# Changing an antibody Fv against a DUF6922 protein

The target is a DUF6922 domain-containing protein from Bacteroidota.

Target sequence: MEKNKIWFIHRILEYGLLRDWVFILKKYGIDEIAQIAINLKDLDKKTISLISVLSGVPKENFLCYNTEASNQKHWNLKKVNE

Starting heavy (HC) and light (LC) variable domains, each numbered sequentially: VH: DVQLQESGPSLVKPSQTLSLTCSVTGDSISAGFWSWIRKFPGNRLEYMGYVNYDGDTLYNPSLKSRISITRDTSKNQYYLDLNSVTTEDTATYYCANILNFYWGQGTLVTVSA VL: DIVLTQSPATLSVTPGNSVSLSCRASQSVSTNLHWYQQKSHESPRLLIKFSSKSASGIPSRFSGSGSGTDFTLSINSVETEDFGMYFCQQSFGRLYTFGGGTKLEIK

This is the structural model for those sequences.
């Protein structure tokens, strides 16, 4: 599953049940999951926090950590005007 | 069975735009992260950036004002444009899916008057 | 930027002997450190991923270890085909960086 690994992990991180998470953790390990996850733009705060705790990667290394915080403040203002 | 192949001119004049194409077979560029990396004379490697599954980009800050990475999913190709080149941009350029550890063969681009 | 410092810059070895190559990171990269071999006119070949995991098809004489800031690539019983450049690369942050390389020469 090398050519679809990133898509598959992304789907599980977004929509997966606990058993799906256990599967990818056993198959790939937290370090590879974290390497992929820090580049994903659409992870919620709980998912970022969980991966950060499990991997030791700081939350600020995640692409969507700063975007989500900025979006909450910035997008609320922009969405009203747009 | 995933293959990446760089193509483009081997000689570019200073101040011009260096433009390269990466042709991908065995995988779809609609998923994942598709990168450019260069190796200078003297063996220093520099990560340049990627275009991702949604067409969004991440660029090395040292190149941000000069670099553009784009894609054409119908051709399964992605592209590098590096503006305003100098002789210091002479390097072997690789396309790569570095998160899956796939590399192209590399293409030497010389910037010379 | 996370700076990766490789040492030695050049390592001469008689085939059959064992060697260790060092990569030191300027800050912790956990186990997000990978090793490549690159021979002249070839693309980089992945040897070890995530510090210690062998890539598919890599001979068992190649092994990796380390975590945090100090990493080692070990080659047991070096063969003549092993000469070339060796690079480390980190993927702890989104801006990937590479070490300066170690050239392995046959003595």
């Amino acid at each position: 599953m090398e050519k679809n690994k990133i898509w598959f992990i992304h789907r599980i991180l977004e929509y997966g049940l606990l058993r799906d998470w256990v599967f990818i953790l056993k198959k790939y390990g937290i370090d590879e999951i974290a390497q992929i996850a820090i580049n994903l733009k659409d992870l919620d705060k709980k998912t970022i926090s969980l991966i950060s705790v499990l991997s030791g990667v700081p939350k600020e290394n995640f692409l969507c950590y700063n975007t989500e915080a900025s979006n909450q403040k910035h997008w609320n203002l922009k969405k009203v005007n747009e | 069975d995933v293959q990446l192949q760089e193509s483009g001119p081997s000689l570019v004049k200073p101040s011009q735009t260096l433009s390269l194409t990466c042709s991908v077979t065995g995988d779809s560029i609609s998923a994942g992260f598709w990168s450019w990396i260069r190796k200078f004379p003297g063996n220093r490697l520099e990560y340049m950036g990627y275009v991702n599954y949604d067409g969004d980009t991440l660029y090395n800050p040292s190149l941000k004002s000069r670099i553009s990475i784009t894609r054409d999913t119908s051709k399964n190709q992605y592209y590098l444009d590096l503006n305003s080149v100098t002789t210091e941009d002479t390097a072997t350029y690789y396309c790569a899916n570095i998160l899956n550890f796939y590399w192209g063969q590399g293409t030497l681009v010389t910037v010379s008057a | 930027d996370i700076v990766l410092t490789q040492s030695p810059a050049t390592l001469s070895v008689t085939p059959g002997n064992s060697v260790s190559l060092s990569c030191r990171a300027s800050q912790s990269v956990s186990t997000n450190l990978h090793w490549y071999q690159q021979k002249s006119h070839e693309s980089p070949r992945l040897l070890i991923k995530f510090s210690s995991k062998s890539a598919s098809g890599i001979p068992s004489r190649f092994s990796g270890s380390g975590s945090g800031t100090d990493f080692t690539l070990s080659i047991n019983s070096v063969e003549t085909e092993d000469f070339g450049m060796y690079f480390c690369q980190q993927s702890f942050g989104r801006l990937y960086t590479f070490g300066g390389g170690t050239k392995l020469e046959i003595k």

All structures here, and all gains or losses in binding, are computed rather than measured.

## LC Y96F

The starting design is the first reference. Its LC Y96, in CDR-L3, hydrogen-bonds to target N39. Does Y96F weaken or strengthen predicted binding?

Result: It weakens it, and the reference stays. Lacking the hydroxyl, phenylalanine only grazes target N39. That bond may matter in this setting, though it need not in others.

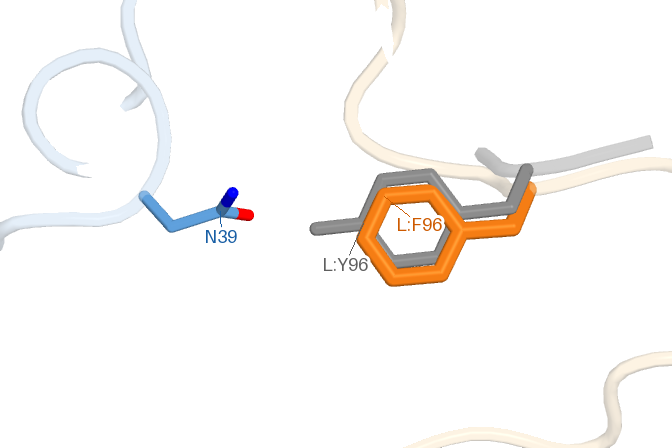
LC Y96F beside target N39, with the old side chain gray, the new one orange and the target blue. These views use one predicted model apiece and draw its polar contacts as dashes; the description keeps to bonds found in a majority of the models.

## HC Y53I

HC Y53, in CDR-H2, rests against target H10 and L40 and hydrogen-bonds to the K41 backbone. Does Y53I strengthen the modelled hold?

Result: No, predicted binding weakens, and the change is dropped. The mutant cannot be placed reliably, so its contacts offer no explanation.

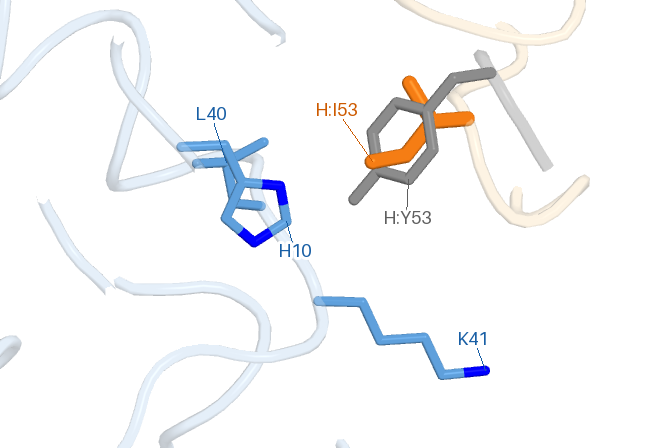
HC Y53I with target H10, L40 and K41.

## LC S30N and LC F50W

LC S30, in CDR-L1, brushes target D31 and S55, while LC F50, in CDR-L2, lies against target D31, E32 and Q35. In what direction, if any, would S30N and F50W move predicted binding?

Result: It stays about level, and the reference stands. LC N30 hydrogen-bonds to target D31 and the S55 backbone, and tryptophan keeps the old ring's partners. The LC T31 backbone also gains a bond, but LC K53 and Y96 lose theirs, so gains and losses may cancel.

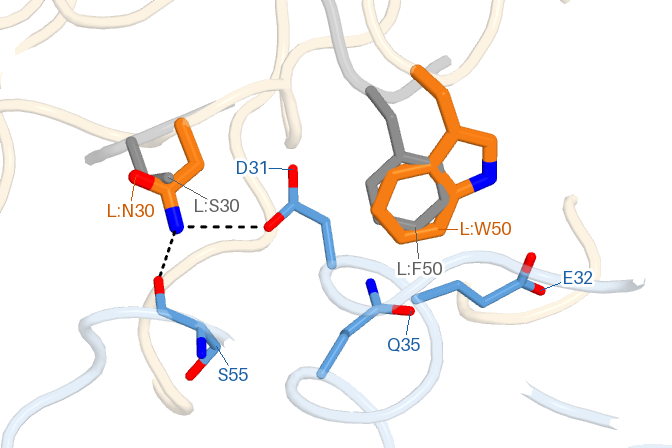
LC F50W and S30N with target D31, E32, Q35 and S55.

## HC N100D and LC Y96R

HC N100, in CDR-H3, hydrogen-bonds to target K5, as LC Y96 does to target N39. Is a mutant with N100D and Y96R predicted to bind more tightly than the reference?

Result: No, less tightly, and neither change is kept. Aspartate forms no salt bridge with target K5, and arginine only skims target Q35, I38 and N39. Unpaired charges may be costly, but neither change can be blamed alone.

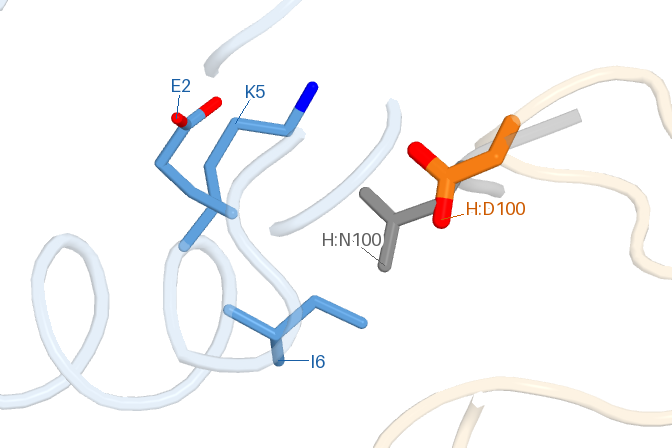
HC N100D with target E2, K5 and I6.

## HC D27Q and LC S91N

HC D27, in CDR-H1, leans on target K3. LC S91, in CDR-L3, touches and hydrogen-bonds to target Q35. Do D27Q and S91N weaken or strengthen predicted binding?

Result: They weaken it greatly and are discarded. No dependable bound arrangement emerges. Crowding near target Q35 or lost charge near K3 could contribute, but both are guesses.

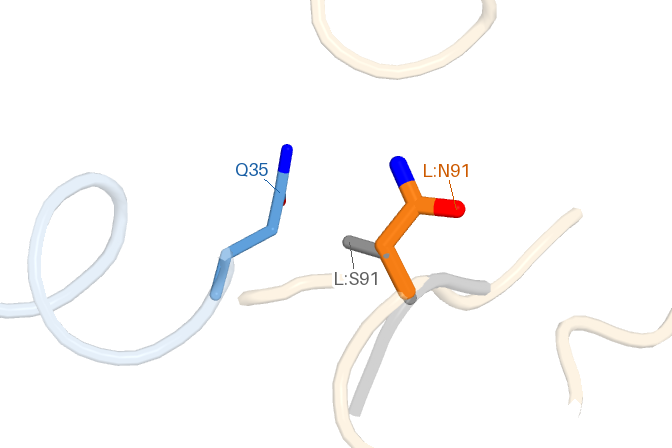
LC S91N with target Q35.

## HC Y50H and HC Y53S

In CDR-H2, HC Y50 touches and hydrogen-bonds to target N39, while HC Y53 meets target H10, L40 and K41. Do Y50H and Y53S strengthen the modelled hold?

Result: No, predicted binding gets weaker, so both tyrosines stay. Smaller side chains may cover less surface, but the mutant's placement is too uncertain to tell.

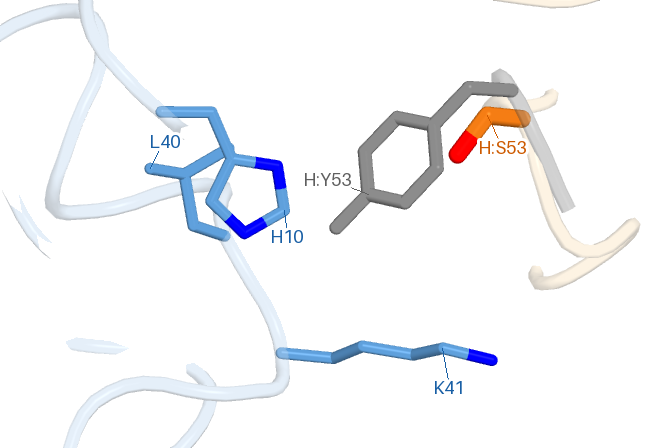
HC Y53S, with the mutant laid onto the earlier design's pose, beside target H10, L40 and K41.

## HC F33H and LC T31S

HC F33, in CDR-H1, sits against target I6, N39 and L40. LC T31, in CDR-L1, hydrogen-bonds to target D31. Which way, if any, would F33H and T31S move predicted binding?

Result: Downward, leaving the reference unchanged. Histidine retains only target N39, serine touches target D31 without bonding, and HC Y53 and L99 also lose some packing. The polar histidine probably suits the hydrophobic target I6 and L40 poorly, although its effect is not isolated.

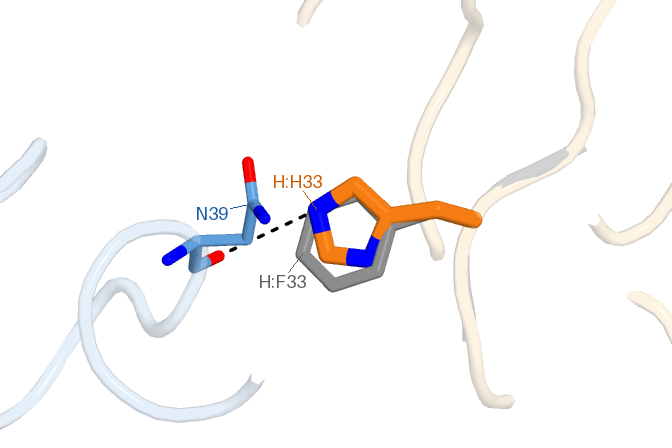
HC F33H, with the old binder laid onto the new pose, beside target N39.

## HC A31S and HC F33Y

In CDR-H1, HC A31 has no lasting target contact, while HC F33 covers target I6, N39 and L40. Is the mutant with A31S and F33Y expected to bind more tightly than the reference?

Result: No, less tightly, so both are dropped. Serine grazes target K3. Tyrosine keeps target I6 and N39 and bonds to the N39 backbone, but both it and HC Y53 lose target L40. The added hydroxyl may disturb more packing than its bond repays.

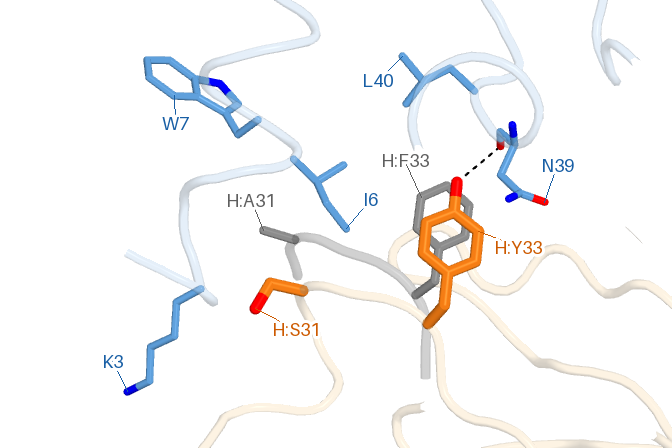
HC F33Y and A31S with target K3, I6, W7, N39 and L40.

## HC L99F and LC T31S

HC L99, in CDR-H3, presses against target I6 and Q35, and LC T31 bonds to target D31. Do L99F and T31S weaken or strengthen predicted binding?

Result: They strengthen it, and this mutant becomes the reference. HC F99 keeps leucine's partners, reaches target I36 and N39, and bonds through its backbone to target K5. Serine hardly meets target D31, LC F50 loses target Q35, and LC Y96 loses its bond to target N39. The larger ring plausibly fills space against the helix, though the gain belongs to the pair.

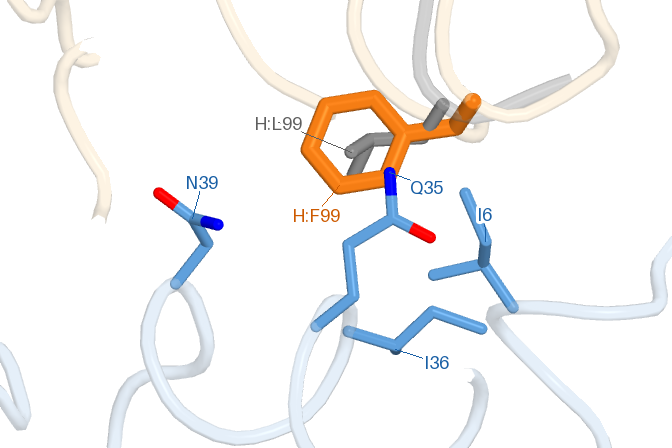
HC L99F with target I6, Q35, I36 and N39.

## HC I98L and HC F101Y

HC I98 and F101, in CDR-H3, make no consistent contact with the target. Do I98L and F101Y strengthen the modelled hold?

Result: Yes, predicted binding strengthens, and both join the reference. Each new residue merely brushes target Q35, but HC D27 regains target K3 and LC F50 regains target Q35. The benefit may be indirect, through loop shape or the fit between the chains.

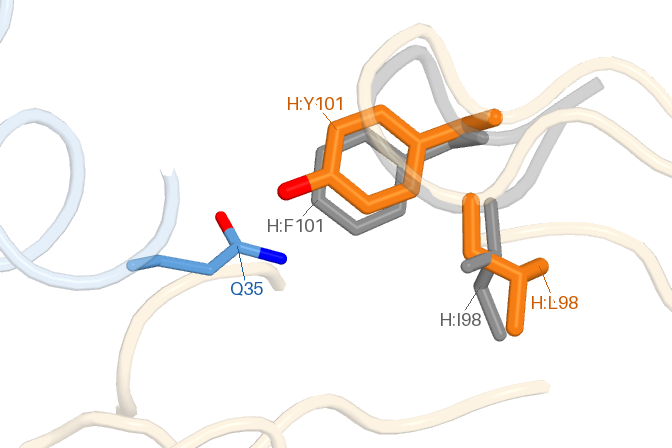
HC I98L and F101Y with target Q35.

## LC Y96P

In the current reference, LC Y96 hydrogen-bonds to target Q35. In what direction, if any, would Y96P move predicted binding?

Result: It stays roughly put, and tyrosine is retained. Proline has no stable target contact, so the bond appears dispensable here. The contrast with Y96F may reflect the altered CDR-H3, but the contacts do not settle this.

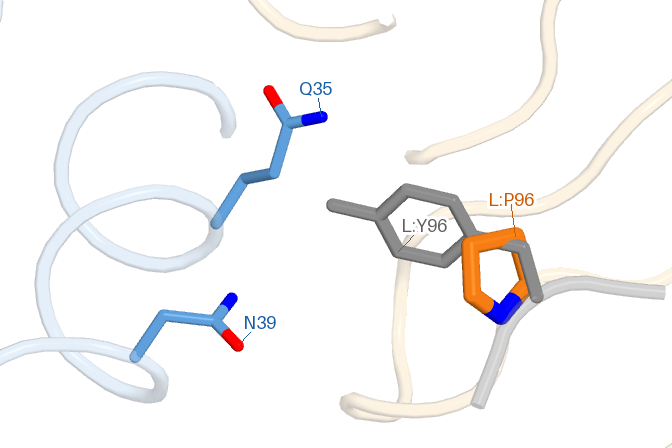
LC Y96P with target Q35 and N39.

## LC N32Q

LC N32, in CDR-L1, only just reaches target D31 and Q35. Is the N32Q mutant predicted to bind more tightly than the reference?

Result: Yes, more tightly, making it the new reference. Glutamine hydrogen-bonds to the target D31 backbone, probably because its extra methylene brings the amide within reach. Nearby, LC S30 switches its bond from target D31 to the S55 backbone, and the LC F92 backbone replaces LC R94 in bonding to target N61.

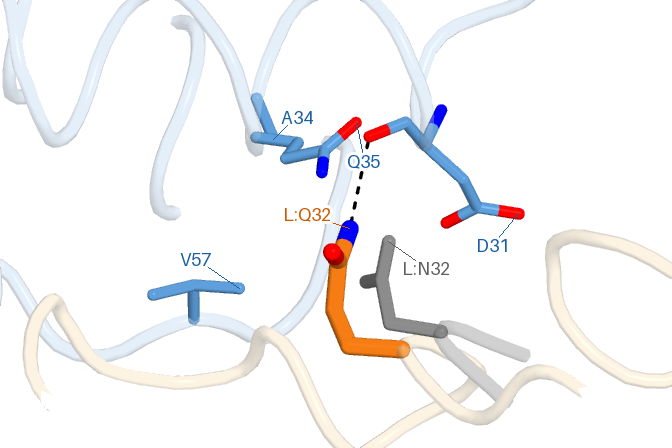
LC N32Q with target D31, A34, Q35 and V57.

## HC F33Q

HC F33 still lies against target I6, N39 and L40. Does F33Q weaken or strengthen predicted binding?

Result: It weakens it, so phenylalanine stays. Glutamine bonds to target N39 but gives up the ring's packing, while HC Y50 loses target N39 and HC D27 loses target K3. As with histidine and tyrosine, added polarity seems a poor trade for a hydrophobic fit.

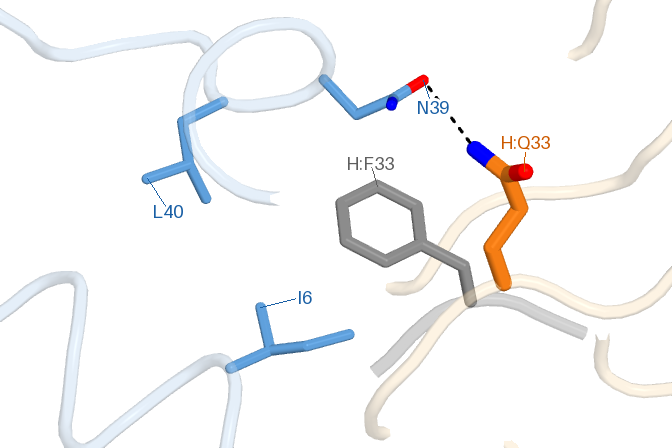
HC F33Q with target I6, N39 and L40.

## HC D54M and LC G93L

HC D54, in CDR-H2, forms a salt bridge with target K41. LC G93, in CDR-L3, skims target I38 and N61. Do D54M and G93L strengthen the modelled hold?

Result: No, predicted binding stays roughly where it was, and neither is kept. Methionine finds no steady partner, and leucine adds little contact. HC D56 now packs against target K41, perhaps cushioning the lost bridge, while HC Y53 trades target L40 and K41 for a bond to H10.

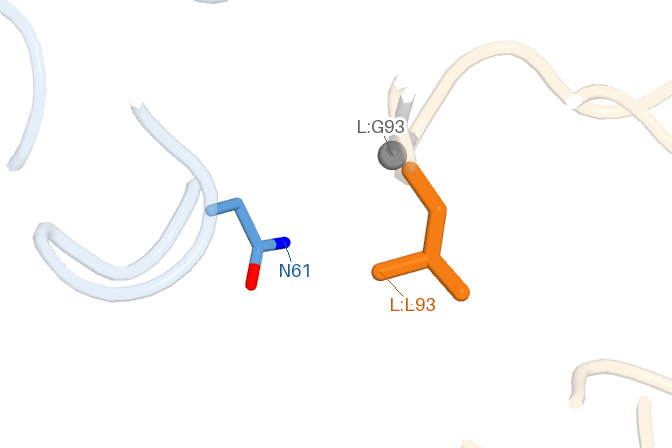
LC G93L with target N61.

## HC N100S

HC N100 hydrogen-bonds to target K5 from CDR-H3. Which way, if any, would N100S move predicted binding?

Result: Neither way to speak of, and the reference stands. Serine makes no lasting contact, and the HC G26 backbone loses its bond to target K3. These bonds to flexible lysines probably contribute little.

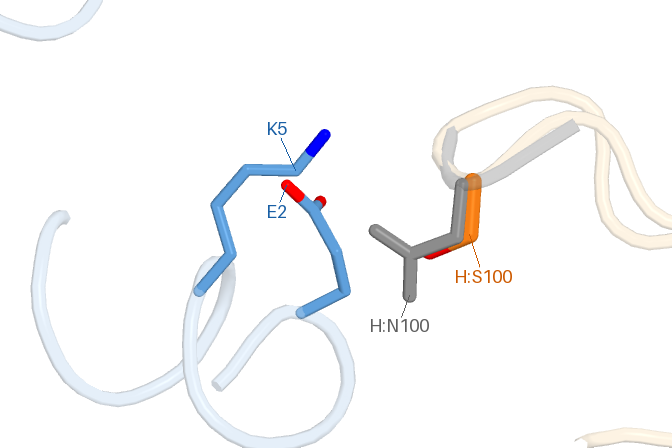
HC N100S with target E2 and K5.

## HC G32Q and HC Y53G

HC G32, in CDR-H1, grazes target I6, while HC Y53 contacts target H10, L40 and K41. Is the mutant with G32Q and Y53G expected to bind more tightly than the reference?

Result: No, about as tightly, so neither is adopted. Glycine gives up tyrosine's contacts and LC R94 loses target N39, but glutamine bonds to the target K3 backbone. That bond may compensate, or this loop may tolerate glycine better than isoleucine or serine.

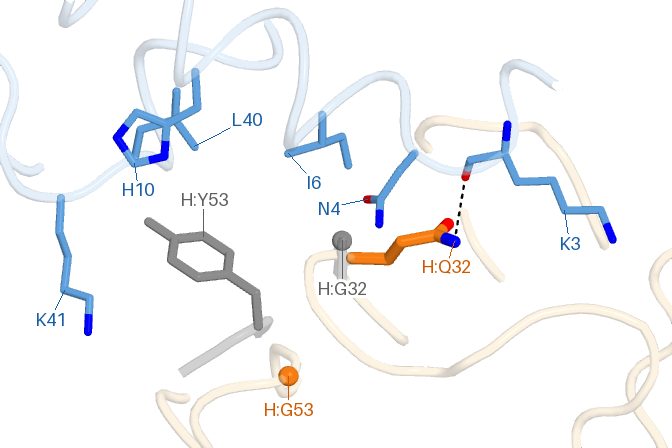
HC Y53G and G32Q with target K3, N4, I6, H10, L40 and K41.

## The final design

The best design carries HC I98L, L99F and F101Y with LC T31S and N32Q. Its predicted binding is far better than the start's, and its interface is modelled with confidence.

Final sequences: VH: DVQLQESGPSLVKPSQTLSLTCSVTGDSISAGFWSWIRKFPGNRLEYMGYVNYDGDTLYNPSLKSRISITRDTSKNQYYLDLNSVTTEDTATYYCANLFNYYWGQGTLVTVSA VL: DIVLTQSPATLSVTPGNSVSLSCRASQSVSSQLHWYQQKSHESPRLLIKFSSKSASGIPSRFSGSGSGTDFTLSINSVETEDFGMYFCQQSFGRLYTFGGGTKLEIK

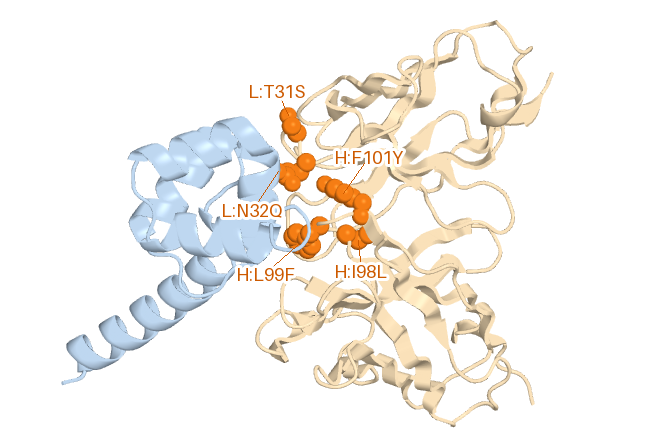
The whole final complex, with the target pale blue, the binder pale orange and side chains that differ from the start as orange spheres.

## What this target wants

The predictions favor aromatic packing around target I6, Q35, I36, N39 and L40, supplied by phenylalanines at HC 33 and 99 and tyrosines at HC 50 and 53, with HC L98 and Y101 as a supporting pair. They also favor glutamine at LC 32, long enough to reach the target D31 backbone. The best model keeps an aromatic LC 50 and a small LC S91 against target Q35, while LC F92 and R94 add packing whose importance is untested.

Some polar contacts look negotiable, including HC N100 with target K5 and HC D54 with target K41. The predictions disfavor added polarity at HC 33, isoleucine at HC 53, the charged pair HC N100D and LC Y96R, and especially HC D27Q with LC S91N. They favor a new hydrogen bond most when the surrounding packing survives.